# A nanobody against a Bacillus phage gp6-like head-tail connector protein

The target is the phage gp6-like head-tail connector protein from Bacillus.

Target sequence: MALTLDEAKEYLRIDGDEDDNLVSFFISAAAKHMENAGVKDTESDLYKMAALIYVADAYENRTTANSGTKIAGMILQLR

Starting nanobody, numbered sequentially rather than by an antibody scheme: QVQLQESGGGLVQPGGSLRLSCAASGFTSDDFYESWVRQAPGEGREWVSSIQADDGSTYYADSVKGRFTIARDNVKNTLYLLMDSLKSDDTAVYYCARHDFSTGRTSWGQGTQVTVSS

The predicted pose of the binder on its target:
């Protein structure tokens, strides 16, 4: 279940569209990160929550983020 | 751990062009994304562009779209930013960054100065 731009913006409380390209990039990066970590279950609420946490961390810390470590336990459950 | 080294910055007139390079060395995986981020004097850091290594998908901030091109040479393990139609607003230190999906860590270069001045 893909995380949508609107869902990510709602979670991040972003008004306006000036960061849409950056948020879209981070949604793509979250999916790639979880795929690389061996995640198979992409249809659960847990998967969507992990993606949101990754995107929020990356967006908050967009020059220094280490988002993979915050969702490592969730990844193990999704394998 | 990957080491990143930027080059290609300099002084250019408005309307001019520059190509920035970011050479990567050291241990690396095939699963990463790379970004250019810039910082103008007295400003916070601003994301410029990103590229996904595996499929080559590119992303640009609206402020540079149509003028800047991000590209990678996988053989040289080098990231590029081709900057055309430069404006004074593009004056900044430009940093490259690589986020490695296997470790979850981001490595940063030291930055290269771009100055657009008449």
């Amino acid at each position: 279940m893909a995380l949508t731009l609107d869902e990510a913006k709602e979670y991040l409380r972003i008004d306006g569209d000036e960061d849409d390209n950056l948020v879209s990039f981070f949604i793509s990066a979250a999916a790639k990160h979880m795929e690389n970590a061996g995640v198979k279950d992409t249809e659960s609420d847990l998967y969507k929550m992990a993606a949101l946490i990754y995107v929020a961390d990356a967006y908050e810390n967009r020059t220094t983020a280490n988002s993979g470590t915050k969702i490592a336990g969730m990844i193990l459950q999704l394998r | 751990q990957v080491q990143l080294q930027e080059s290609g910055g300099g002084l250019v007139q408005p309307g001019g062009s520059l190509r920035l390079s970011c050479a990567a060395s050291g241990f690396t995986s095939d699963d990463f994304y790379e970004s250019w981020v810039r910082q103008a004097p007295g400003e916070g850091r601003e994301w410029v562009s990103s590229i996904q290594a595996d499929d080559g998908s590119t992303y640009y901030a609206d402020s540079v779209k149509g003028r800047f091109t991000i590209a990678r040479d996988n053989v040289k393990n080098t990231l590029y930013l081709l900057m055309d139609s430069l404006k004074s607003d593009d004056t900044a230190v430009y940093y490259c960054a690589r986020h490695d999906f296997s470790t979850g860590r981001t490595s940063w270069g030291q930055g290269t100065q771009v100055t657009v001045s008449s």

All structures and binding outcomes described here are computed, and none is measured.

## Step 1: Y33Q+S50E+Y59L

The binder's Y33 in CDR1 and its S50 and Y59 in CDR2 change together. Their contacts are unknown, since the starting design cannot be placed reliably on the target. The sequence containing these changes is predicted to bind more loosely. It also lacks a reliable pose, so contacts offer no explanation. The starting design remains the parent, the best design so far.

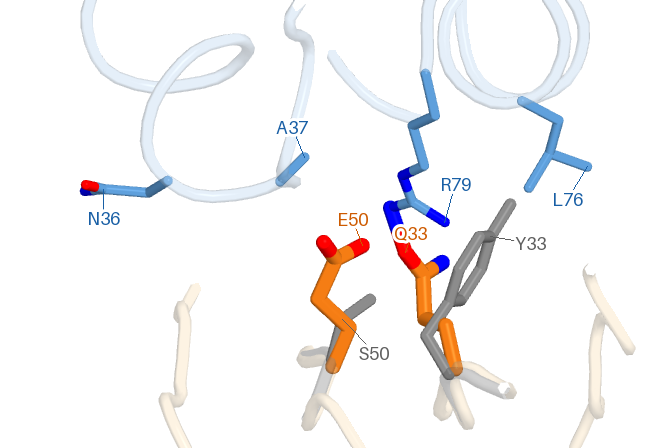
Y33Q+S50E near target N36, A37, L76 and R79, with the old binder laid onto the new pose, old side chains gray, new ones orange and target residues blue. These views use one predicted model apiece and draw its polar contacts as dashes; some don't hold up in repeat predictions, and the text doesn't count them.

## Step 2: Q52L+D54Y+Y59K

These changes replace three CDR2 residues, again with no assignable contacts. Predicted binding afterward is better than that of the parent, and all three are carried forward.

A defined pose emerges along a target helix. Binder L52 rests against target F25, A29 and K32, binder Y54 against target K32 and N36, and binder K59 against target F25. Leucine plausibly suits this largely nonpolar patch better than glutamine, although this step alone cannot apportion the credit.

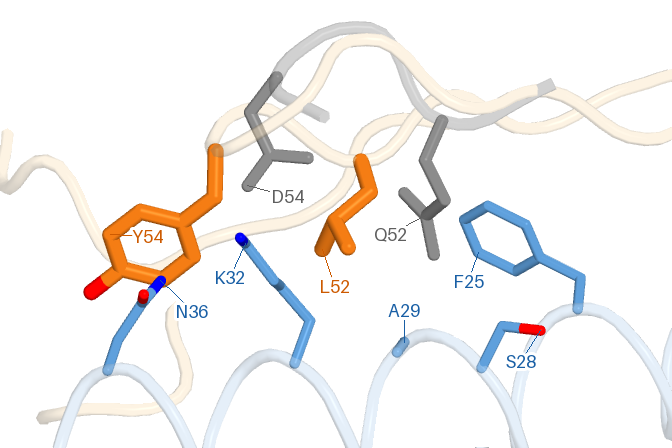
Q52L+D54Y with target F25, S28, A29, K32 and N36.

## Step 3: R105L

R105, in the binder's CDR3, makes no lasting contact with the target. Compared with the parent, R105L produces roughly equivalent predicted binding and is not kept. The leucine only grazes target Q77, suggesting that this position lies too far out for either charge or hydrophobicity to matter much.

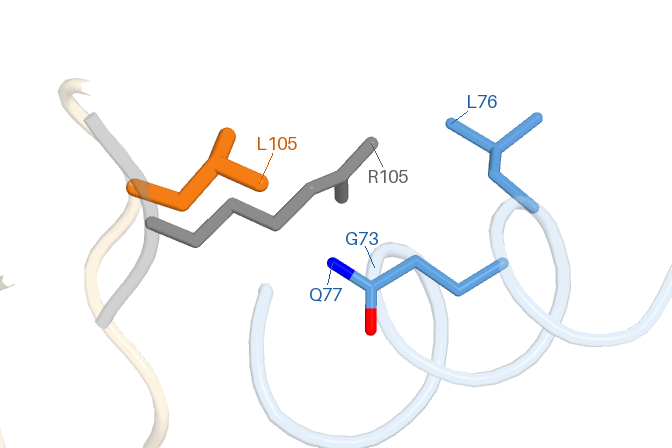
R105L with target G73, L76 and Q77.

## Step 4: G104M

The neighboring binder residue, G104, likewise has no stable partner. The sequence containing G104M is predicted to bind more tightly and becomes the parent. Methionine reaches the target's Y54 and D57. Its long, flexible side chain probably covers surface that glycine leaves open.

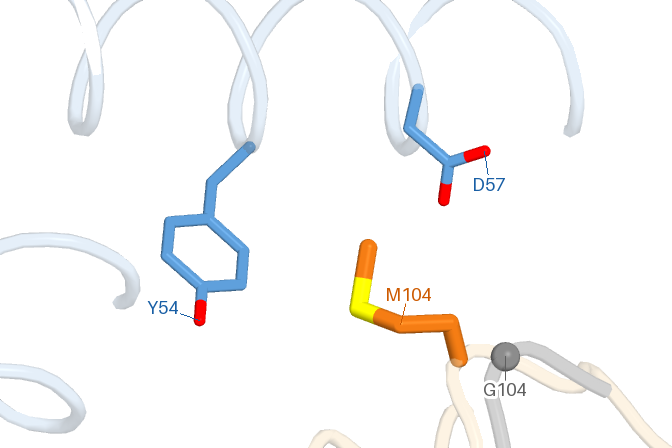
G104M with target Y54 and D57.

## Step 5: D31I+L52W+K59M

Binder D31, in CDR1, lies against target H33 and hydrogen-bonds to it. Binder L52 contacts target F25, A29 and K32, and binder K59 also meets F25. Modelled binding after these changes is far worse than that of the parent, which is retained.

No dependable pose remains. Tryptophan may be too bulky for the space that leucine occupies, but its effect cannot be separated from those of the other changes.

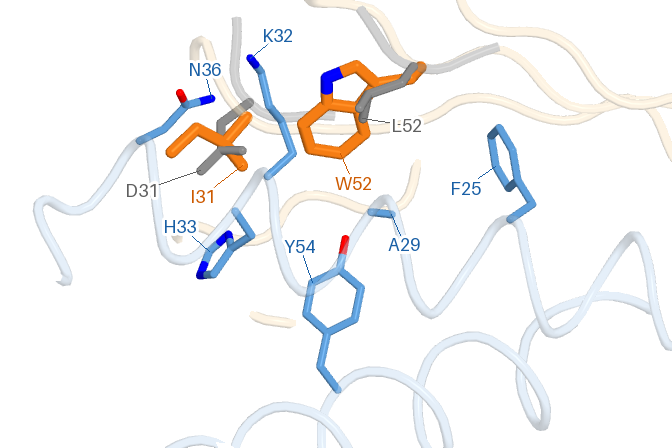
D31I+L52W with target F25, A29, K32, H33, N36 and Y54.

## Step 6: L52F

Binder L52, seated on target F25, A29 and K32, now changes alone. Relative to the parent, L52F produces looser predicted binding and is set aside.

Phenylalanine contacts target F25, S28 and A29, and the pose shifts. Binder D31 moves its hydrogen bond from target H33 to N36, binder Y33 trades target F26 for A29, and binder Y54 loses target N36. In this parent, the larger ring seems to fit only by displacing its neighbors.

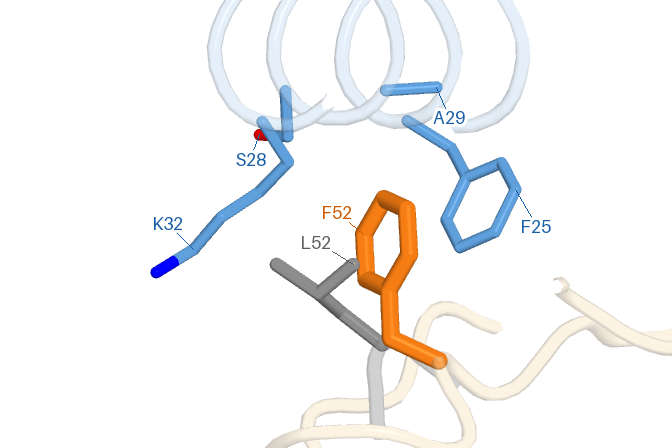
L52F with target F25, S28, A29 and K32.

## Step 7: K59Y

This change restores the original tyrosine in place of binder K59, which touches target F25. The resulting sequence is predicted to bind more loosely, so the parent keeps its lysine.

Tyrosine lies against target S24 and F25 and hydrogen-bonds to S28. Some contacts form elsewhere, but binder D31 loses its hydrogen bond to target H33, and binder L52 leaves target A29. The local gain may be outweighed by these disturbances farther along the helix.

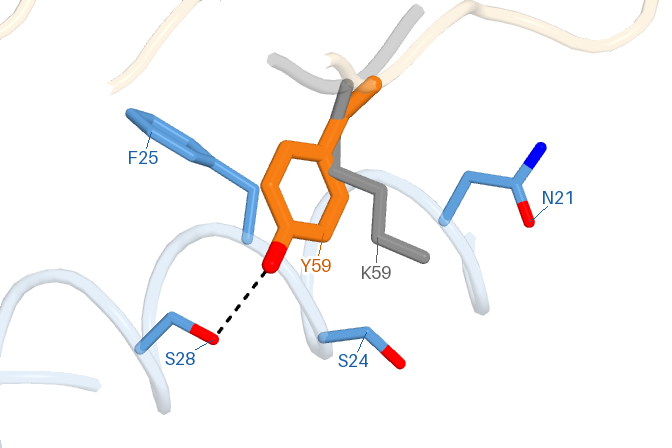
K59Y with target N21, S24, F25 and S28.

## Step 8: Y54D+K59Y+M104G

Three binder residues revert: Y54, which touches target K32 and N36; K59, which touches target F25; and M104, which touches target Y54 and D57. Predicted binding is about on par with that of the parent, which stays in place.

Binder D54 forms a salt bridge with target K32, binder Y59 hydrogen-bonds to target S28, and binder G104 has no steady contact. The restored CDR2 pair may offset the loss of methionine. This variant differs from the start only by Q52L, yet matches an improved parent, so Q52L by itself is a predicted gain.

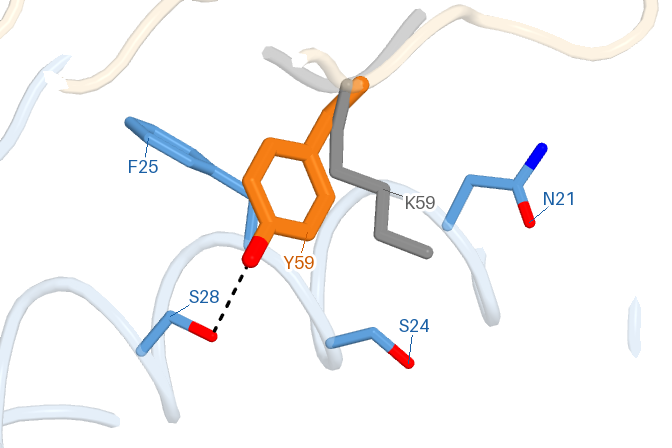
K59Y with target N21, S24, F25 and S28.

## Step 9: D31A

Binder D31 contacts target H33 through both packing and a hydrogen bond. Compared with the parent, D31A produces tighter predicted binding and is carried forward.

Alanine scarcely reaches target H33, but binder Y54 now lies against that histidine and hydrogen-bonds to it. The smaller side chain may give the tyrosine access, while avoiding the cost of stripping water from a carboxylate. A residue that makes a hydrogen bond is not necessarily an asset.

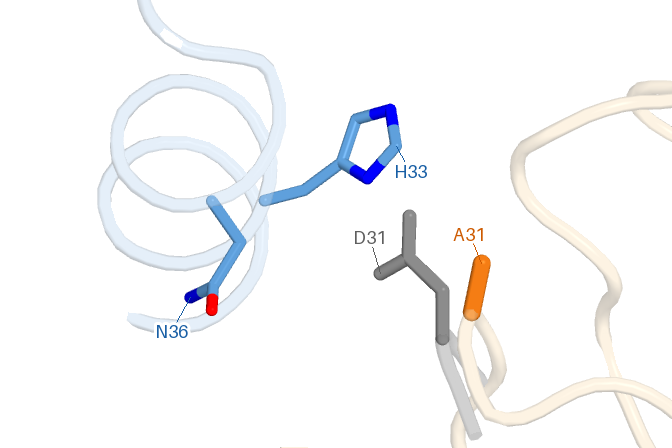
D31A with target H33 and N36.

## Step 10: K59Y

Binder K59, still against target F25, changes to tyrosine in a parent that now carries A31. The sequence containing K59Y is predicted to bind more loosely and is dropped.

Tyrosine again meets target S24, F25 and S28, and this time the pose shifts. Despite gains elsewhere, binder L52 loses target K32 and binder R45 loses target T63. As in step 7, tyrosine appears to fit poorly alongside the binder's L52 and Y54.

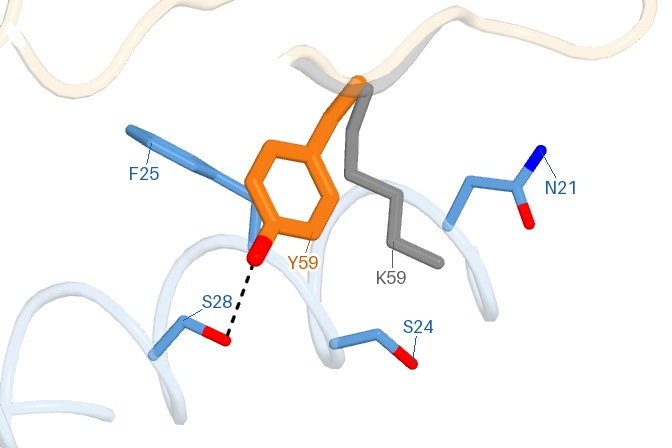
K59Y with target N21, S24, F25 and S28, the old binder laid onto the new pose.

## Step 11: L52F

Binder L52, contacting target F25, A29 and K32, also changes in the A31 background. Computed binding after L52F is far worse than that of the parent, and leucine stays.

The variant cannot be placed with confidence, so no contacts explain the result. The penalty exceeds that of step 6, suggesting that tolerance for the ring depends on the surrounding binder residues.

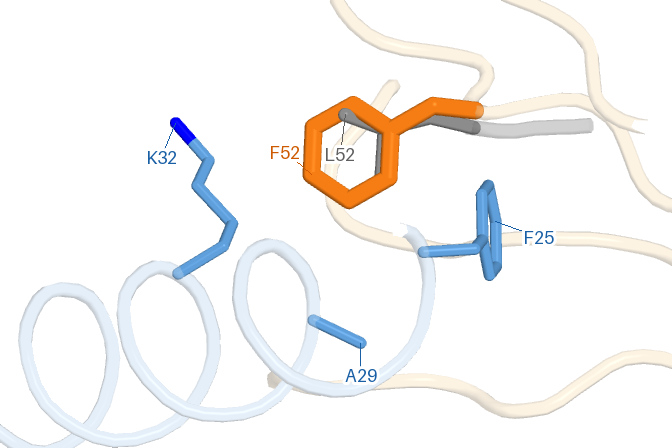
L52F with target F25, A29 and K32.

## Step 12: Y54D

Binder Y54 spans target K32, H33 and N36, with a hydrogen bond to H33. Against the parent, Y54D produces much looser predicted binding and is rejected.

Aspartate makes only a salt bridge to target K32. CDR3 contacts also rearrange: binder H99 hydrogen-bonds to the target's Y54, and binder M104 exchanges target D57 for H33. In this setting, a charge pair apparently cannot replace the broad contact of the tyrosine.

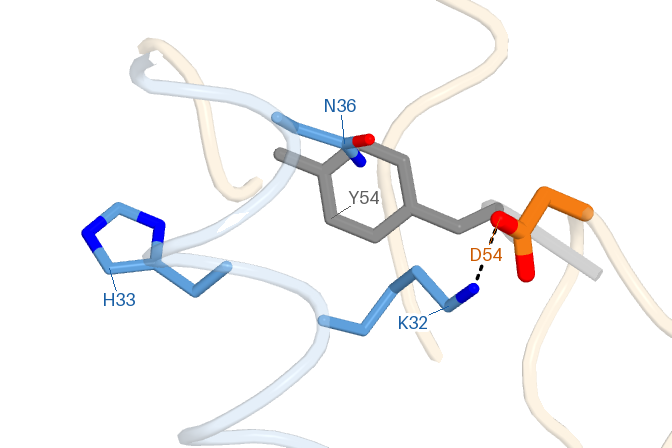
Y54D with target K32, H33 and N36.

## Step 13: Y54Q+F101Y+M104I

Binder Y54 touches target K32, H33 and N36. In CDR3, binder F101 lies among target A29, H33 and Y54, while binder M104 meets target Y54 and D57. The sequence containing all three changes is predicted to bind far more loosely, and the parent stands.

No trustworthy pose is found. Altering both residues that pack around target H33 may be responsible, but no individual change can be blamed.

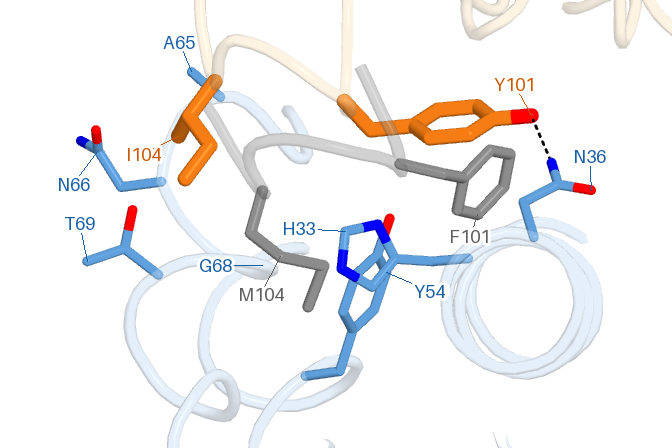
F101Y+M104I with target H33, N36, Y54, A65, N66, G68 and T69.

## Step 14: Y54D+D55T+F101L

Binder Y54 and F101, which share target H33, change along with binder D55, which only brushes target K32. Predicted binding afterward is far worse than that of the parent, and none of the changes is kept.

The pose is again unresolved. Since Y54D alone is very costly in this parent, the result says little about D55T or F101L.

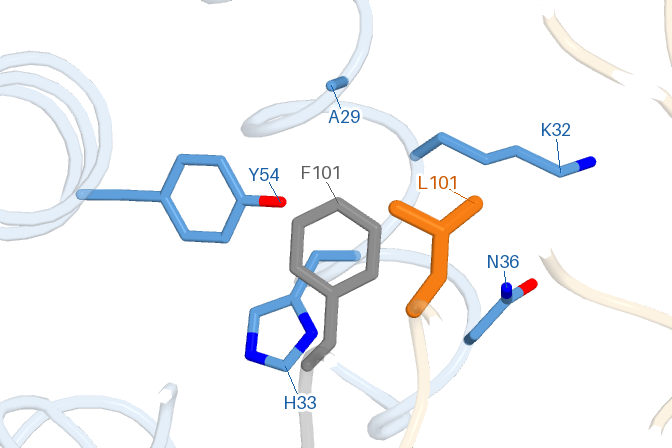
F101L with target A29, K32, H33, N36 and Y54.

## Step 15: F101E

Here only binder F101 changes, removing the ring that contacts target A29, H33 and Y54. Compared with the parent, F101E produces much looser modelled binding and is discarded.

Glutamate makes just a glancing contact with target H33. Binder Y54 also loses that histidine, and binder M104 loses target D57. The phenyl ring probably fills a site ill suited to a carboxylate and supports the contacts around it.

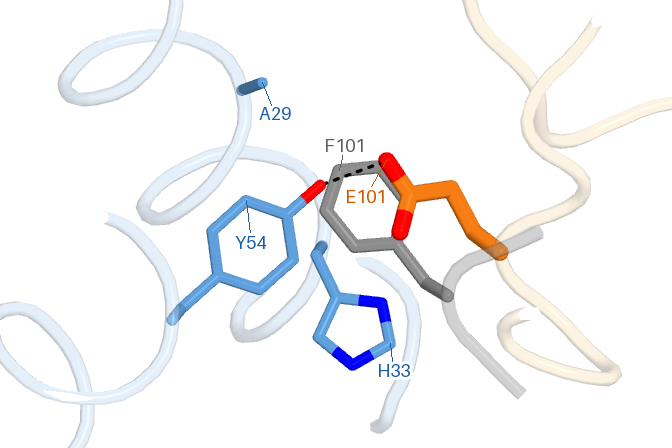
F101E with target A29, H33 and Y54.

## Step 16: S57I

Binder S57, in CDR2, only skims target F25. The sequence containing S57I is predicted to bind far more loosely, so serine remains.

Isoleucine presses against target S28, and binder D55 gains a salt bridge to target K32, but binder Y54 loses both target K32 and H33. The branched side chain may act as a wedge. A residue with little contact does not always have room to grow.

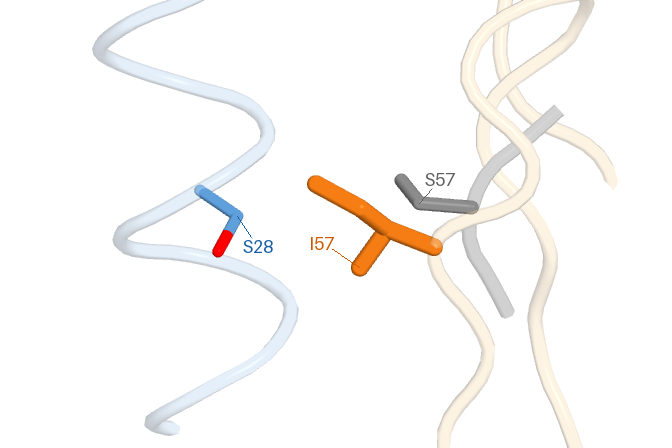
S57I with target S28.

## Step 17: L52F+Y54D+K59Y

In the parent, binder L52 contacts target F25, A29 and K32; binder Y54 contacts target K32, H33 and N36; and binder K59 contacts target F25. Predicted binding after the combined changes is better than that of the parent, and all three are adopted.

The pose shifts. Binder F52 covers target F25, S28, A29 and K32, while binder D54 and D55 both form salt bridges with K32. Binder Y59 rests on target S24 and F25 and hydrogen-bonds to S28. Binder F101 leaves target Y54 and gains K32.

Each change is unfavorable alone in this same parent, two of them severely. Together they probably support a different seating on the helix, one that none can secure separately.

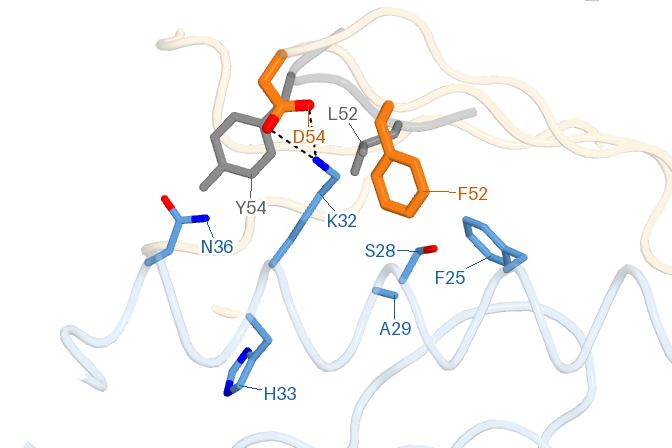
L52F+Y54D with target F25, S28, A29, K32, H33 and N36.

## What the predictions favor

The best design overall comes from step 17: QVQLQESGGGLVQPGGSLRLSCAASGFTSDAFYESWVRQAPGEGREWVSSIFADDGSTYYADSVKGRFTIARDNVKNTLYLLMDSLKSDDTAVYYCARHDFSTMRTSWGQGTQVTVSS

Its predicted binding is far better than that of the start, and its interface is modelled with confidence. Because binder positions 54 and 59 have reverted, the net difference is only D31A+Q52F+G104M.

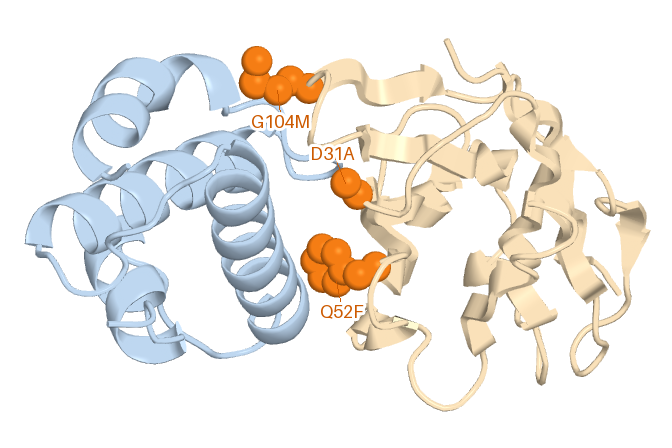
The whole final complex, with the target pale blue, the binder pale orange and the side chains that differ from the start as orange spheres.

The predictions favor nonpolar and aromatic cover for the target helix around F25 and A29. Binder position 52 is central and calls for a hydrophobic side chain, either leucine or, when D54 and Y59 accompany it, phenylalanine. Binder Y33, W47, S50 and Y59 also surround target F25. Farther along, binder F101 spans target A29, K32, H33 and N36, and every variant replacing it fares far worse, although only glutamate is tested alone. Near target H33, alanine is preferred to aspartate at binder position 31, and methionine to glycine at 104.

Polar contacts border this core. Binder D54 and D55 pair with target K32, and binder Y59 hydrogen-bonds to target S28. The binder's framework adds hydrogen bonds from D62 and the Y60 backbone to target N21, while binder V37, T106 and W108 meet the target loop at T63 and T64. No step changes these outer binder residues.

The predictions disfavor a negative charge at binder position 101 and branched bulk at 57, and leave tryptophan at 52 suspect. They also disfavor changing binder positions 52, 54 and 59 one at a time from leucine, tyrosine and lysine. These positions are best chosen as a set, with phenylalanine, aspartate and tyrosine the most favorable combination tried.